# Side-chain swaps at the interface of a minibinder and a ChsH2 OB-fold protein

The target was a ChsH2 C-terminal OB-fold domain-containing protein from Ferroplasma.

Target sequence: MAGKKLMKIDPAVVEWNYNTEYRHSYAQDSPFFIALGKNKLLGSRCPECGYKYGTYRKYCMYCGAETEDIELPLKGKIHSFTTCYYSGESFRNDVPFTLVLVEFPGIDSLFMSRLYADDTGKIKIGMDIIAKFKKFQDFTVNDVYFVLE

Starting binder sequence: MRFEEIVKAIAKAFSEDELREFAEYYKASDVSDPSNSRFDSKERLVIAVIMIIAYASDDFFFRRFLLN

All structures and binding changes described here were predicted computationally, and none was observed in an experiment.

## The third helix and its flanking loops

The first step, Y55W, replaced a tyrosine in the binder's third helix that lay against target F97, L99, M112 and R114 and hydrogen-bonded to R114. With this swap, predicted binding held, and the starting design was kept. The tryptophan covered target S87, F97 and L99 but gave up M112 and R114, so its broader ring may have just offset the lost interactions.

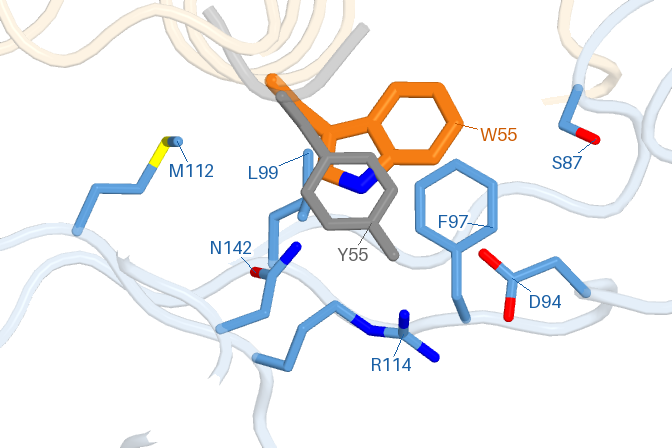
Y55W is shown with target F97, L99, M112 and R114, the old side chain in gray, the new one in orange and the target's residues in blue. Here and below, any dashes link polar atoms that lie close in one sampled model; some don't hold up in repeat predictions, and the text doesn't count them.

D58G altered the loop after that helix, where the aspartate only grazed target N142. This variant was predicted to bind the target better and became the best design so far. The glycine merely brushed target Y18, while binder Y26 gained contact with target C84 and binder R38 lost its salt bridge to target E103. Glycine's backbone freedom, or the removal of a charge, may have helped the neighboring helices settle.

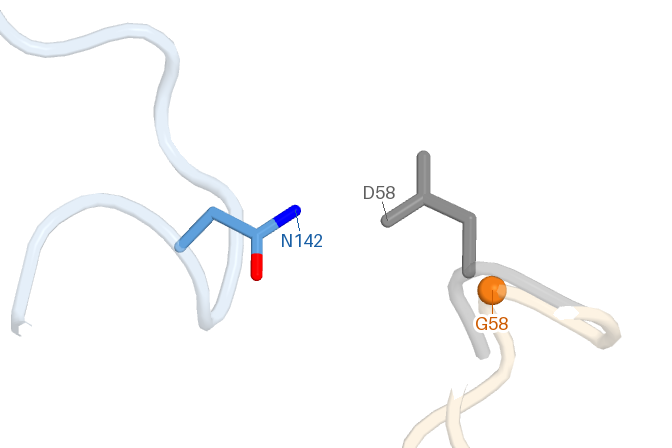
D58G is shown beside target N142.

A28P/A48P exchanged a loop alanine that skimmed target T82, T83 and C84, and a third-helix alanine that rested on target T82. Owing to these swaps, the modelled complex weakened greatly, and both were discarded. Binder P48 still met target T82, but contacts with target Y85 and I125 disappeared elsewhere. Proline lacks the amide hydrogen that a helix needs and also stiffens loops, so either swap could have strained the backbone.

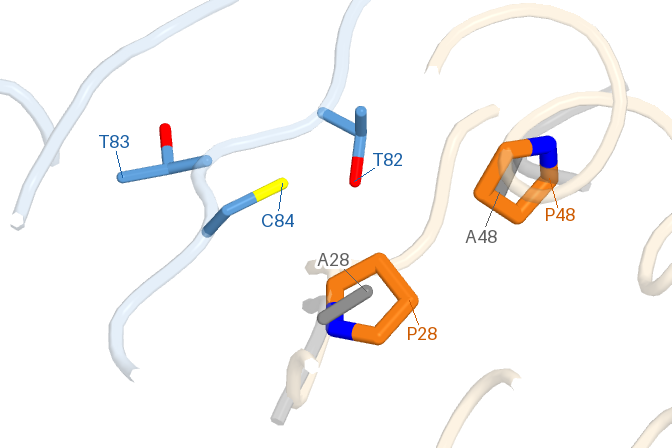
A28P/A48P is shown with target T82, T83 and C84.

## The fourth helix and the edges of the interface

F61A/L67F changed the binder's fourth helix, where F61 had touched target E21 and L67 had touched target L101 and M112. For this pair, the predicted verdict on binding was favorable, and both swaps were carried forward. Binder F67 kept the leucine's partners and added a backbone hydrogen bond with target L110, while binder A61 hardly reached target S25. The larger ring plausibly filled the hydrophobic patch better, although removing a phenylalanine from beside an acidic residue may also have helped.

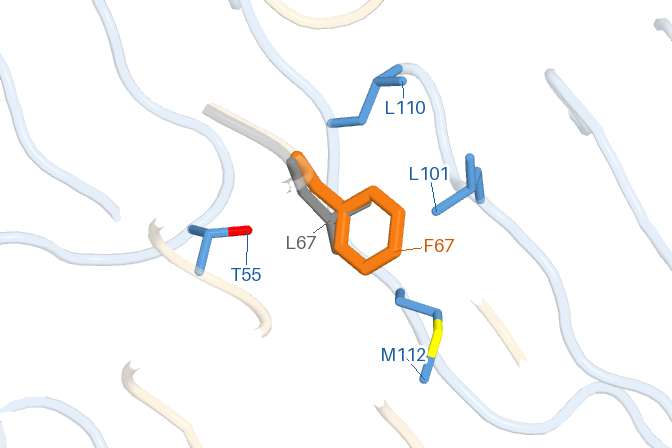
L67F is shown with target T55, L101, L110 and M112.

Y55W/F60L came next. Binder Y55 by now also reached target F91 and D94, and binder F60 lay among target D29, F32, F33, T55, Y56 and V141. Predicted binding stayed level with the best design so far, and the pair was not adopted. The tryptophan lost the hydrogen bonds to target D94 and R114, and the leucine retained only target D29, F32 and F33. Hydrophobic cover of the target's aromatic rings may have sufficed at both sites.

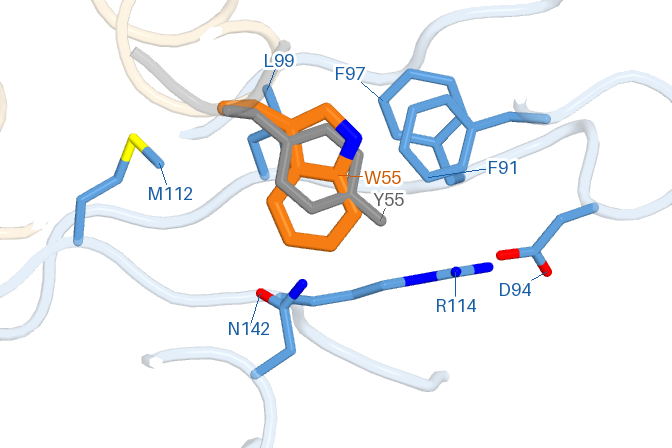
Y55W is shown with target F91, D94, F97, L99 and R114.

R38H/S57M replaced a loop arginine in marginal contact with target H79 and a third-helix serine with no lasting partner. The variant was expected to bind about equally well and was set aside. Neither new side chain engaged the target consistently, which probably explains the lack of effect.

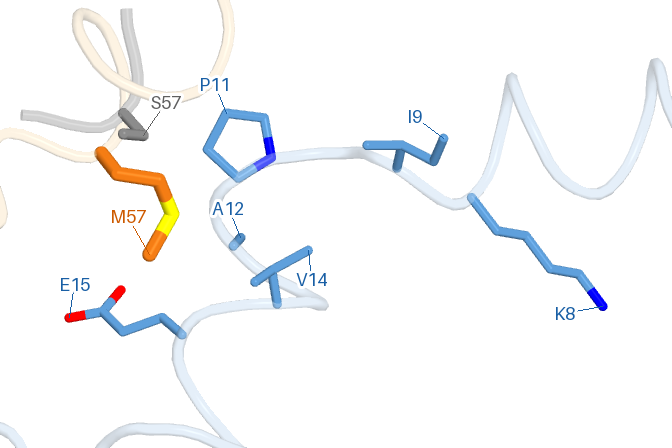
S57M is shown with target K8, I9, P11 and their neighbors.

## The amino terminus and the residues facing target L110

F3Y added a hydroxyl to a first-helix phenylalanine that sat against target H79, L101 and L110. Owing to this swap, the complex was predicted to weaken, so the phenylalanine stayed. The tyrosine had the same partners, but binder F39 no longer rested on target H79, nor binder N68 on target T55. A likely cause was the cost of placing a polar group near leucines with no hydrogen bond to the target in return.

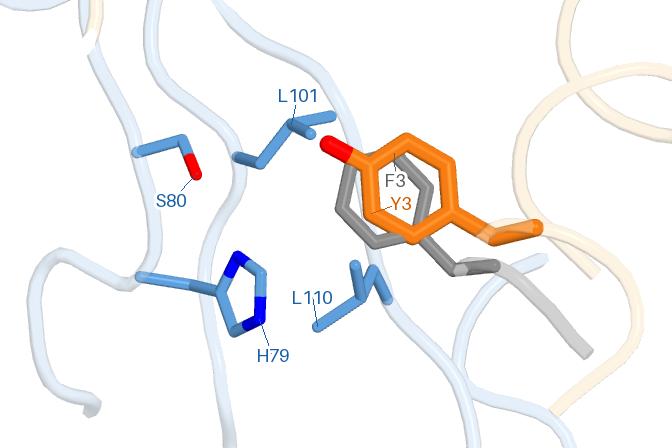
F3Y is shown with target H79, S80, L101 and L110.

F3I/A28L changed the same phenylalanine along with the loop alanine near target T82, T83 and C84. Here the computed verdict on binding was neutral, and neither swap was retained. The isoleucine reached only target L110, whereas the leucine settled against target C84. A loss at one site may have balanced a gain at the other.

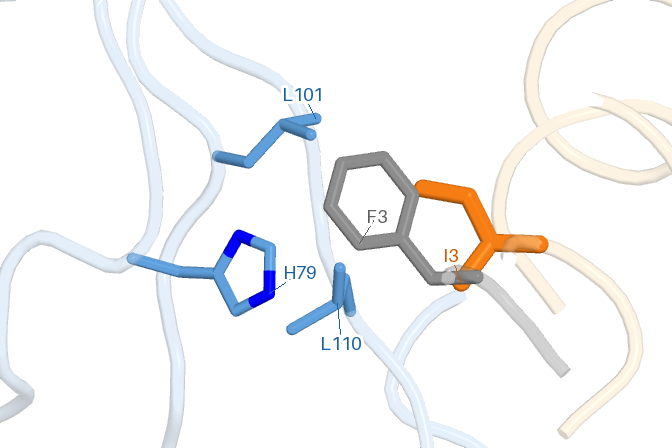
F3I is shown with target H79, L101 and L110.

M1F/R64S replaced the terminal methionine, which touched target L110, and a fourth-helix arginine that formed a salt bridge with target D29 while lying close to target R57. Binding was predicted to hold, leaving the best design so far unchanged. The phenylalanine covered target S109 and L110, and the serine hydrogen-bonded to target R57. Removing the arginine probably took away an attraction and a repulsion together.

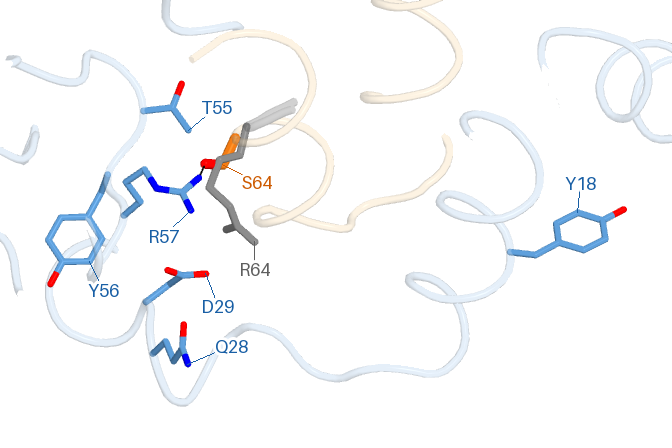
R64S is shown with target D29, T55, Y56 and R57.

## The helices and loop over the target's strands

I47R/A54G altered the binder's third helix, where I47 lightly touched target S80 and L101, and A54 rested on target M112. This variant was predicted to bind much more weakly and was dropped. The arginine only grazed target S80, and the glycine nearly lost target M112. The binder also shifted, its Y25 and Y26 losing contacts along target C84 to Y86. A charge near a hydrophobic surface, a helix loosened by glycine, or both could have been responsible.

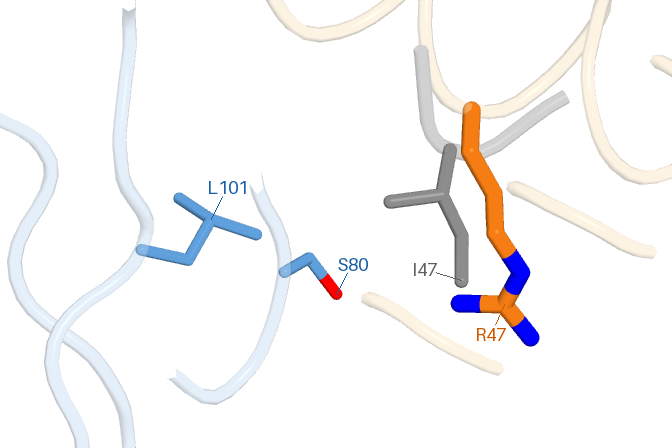
I47R is shown with target S80 and L101.

A48S/R63Q exchanged the alanine on target T82 and a fourth-helix arginine that touched target M112 and V141 and hydrogen-bonded to the M112 backbone. With these swaps the modelled complex remained about as stable as before, and they were not taken forward. The serine still met target T82, suggesting that another small residue fitted there. The glutamine kept only the packing against target M112, though a new hydrogen bond from binder R64 to the backbone of target Y56 may have compensated.

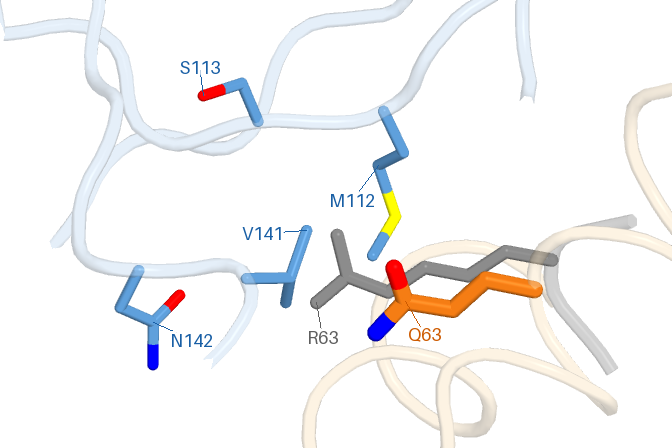
R63Q is shown with target M112, S113, V141 and N142.

A28V/V31Y enlarged two binder loop residues, the alanine that skimmed target T82 to C84 and a valine that lay on target F81. The predicted verdict on binding was favorable, and this became the best design so far. Both new side chains pressed against target C84. Binder D30 now met target Y85, and backbone hydrogen bonds to target T82 and T83 passed from binder S29 to S32. The loop appeared to have slid into a better register along the strand, although neither swap could be credited alone.

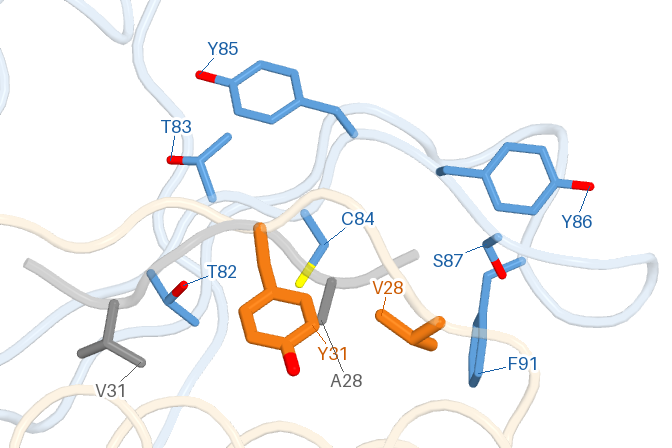
A28V/V31Y is shown with target T82 to S87 and F91, with the old binder laid onto the new pose.

I53L/A54F replaced neighbors in the third helix that touched target L6 and M112, respectively. Predicted binding worsened sharply, and the pair was rejected. The leucine only brushed target M7, the phenylalanine scarcely met target M112 despite its size, and binder D30 stopped leaning on target Y85. The ring may have been too bulky for the alanine's site, though losing target L6 could also have mattered.

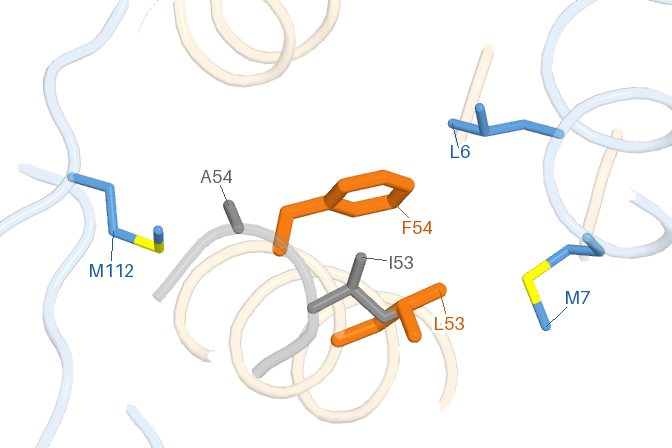
I53L/A54F is shown with target L6, M7 and M112.

S35Y/Y55I changed a loop serine at the fringe of target I125 and the tyrosine that covered target F91, F97 and L99 and hydrogen-bonded to target R114. The variant was predicted to bind about the same and was not kept. Binder Y35 remained peripheral, while the isoleucine lay on target F91, L99 and M112. As with tryptophan, hydrophobic contact at position 55 seemed adequate without the hydrogen bond.

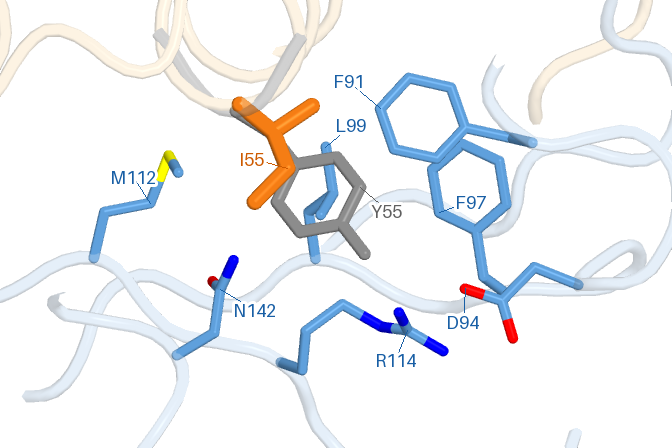
Y55I is shown with target F91, F97, L99, M112 and R114.

S32G/A48P replaced the loop serine that hydrogen-bonded to target T82 and T83, and the helical alanine on target T82. Owing to this pair, the computed complex weakened, and the earlier residues were retained. The glycine lost those bonds and only skimmed target F81 and I125, while the proline stayed on target T82. Either a loosened loop or a distorted helix could account for the result.

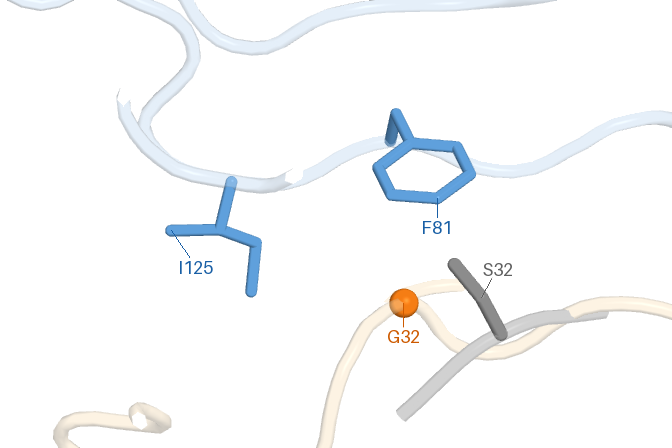
S32G is shown with target F81 and I125, with the old binder laid onto the new pose.

I53M/F67S exchanged the isoleucine on target L6 and the phenylalanine on target L101, L110 and M112. The modelled verdict on binding was unfavorable, and both swaps were discarded. The methionine made little contact with target L6. The serine preserved the backbone hydrogen bond with target L110 but lost L101 and M112, pointing to reduced hydrophobic contact at one or both sites.

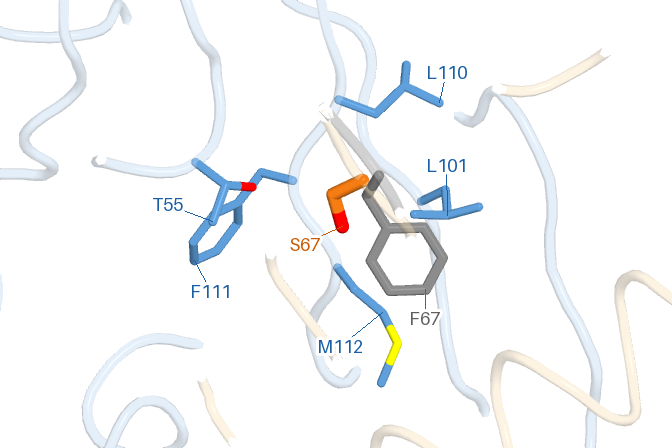
F67S is shown with target L101, L110, F111 and M112.

## The interface as a whole

The best design overall carried A28V/V31Y/D58G/F61A/L67F and was predicted to bind far better than the starting design, with a confidently modelled interface.

Final binder sequence: MRFEEIVKAIAKAFSEDELREFAEYYKVSDYSDPSNSRFDSKERLVIAVIMIIAYASGDFAFRRFLFN

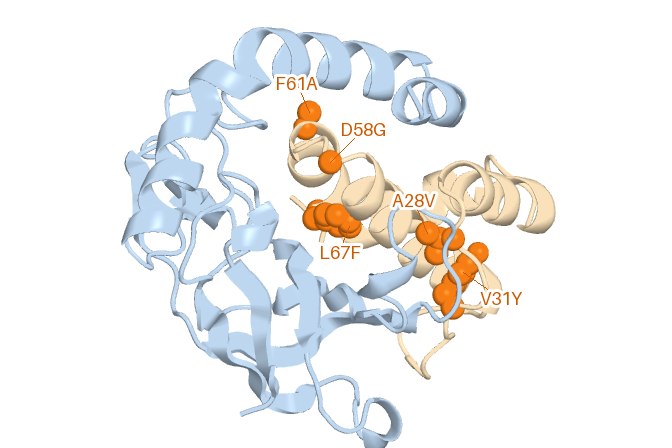
The whole final complex is shown with the target in pale blue, the binder in pale orange and the side chains that differ from the start as orange spheres.

The predictions favored a hydrophobic binder face over target L99, L101, L110 and M112, supplied by binder F3, M51, A54 and F67, with binder I53 on target L6. Along target T82 to Y85, they favored a loop held by hydrogen bonds from binder D30 and S32, with the larger V28 and Y31 covering target C84. Binder position 55 accepted tyrosine, tryptophan or isoleucine, and position 60 accepted phenylalanine or leucine against target F32 and F33. Small residues suited binder positions 48, 58 and 61, whereas the arginines at 63 and 64 appeared replaceable.

The predictions disfavored tyrosine at binder position 3. Less certainly, since these swaps came in pairs, they also argued against proline at 28 or 48, glycine at 32, arginine at 47, leucine or methionine at 53, glycine or phenylalanine at 54, and a small polar residue at 67.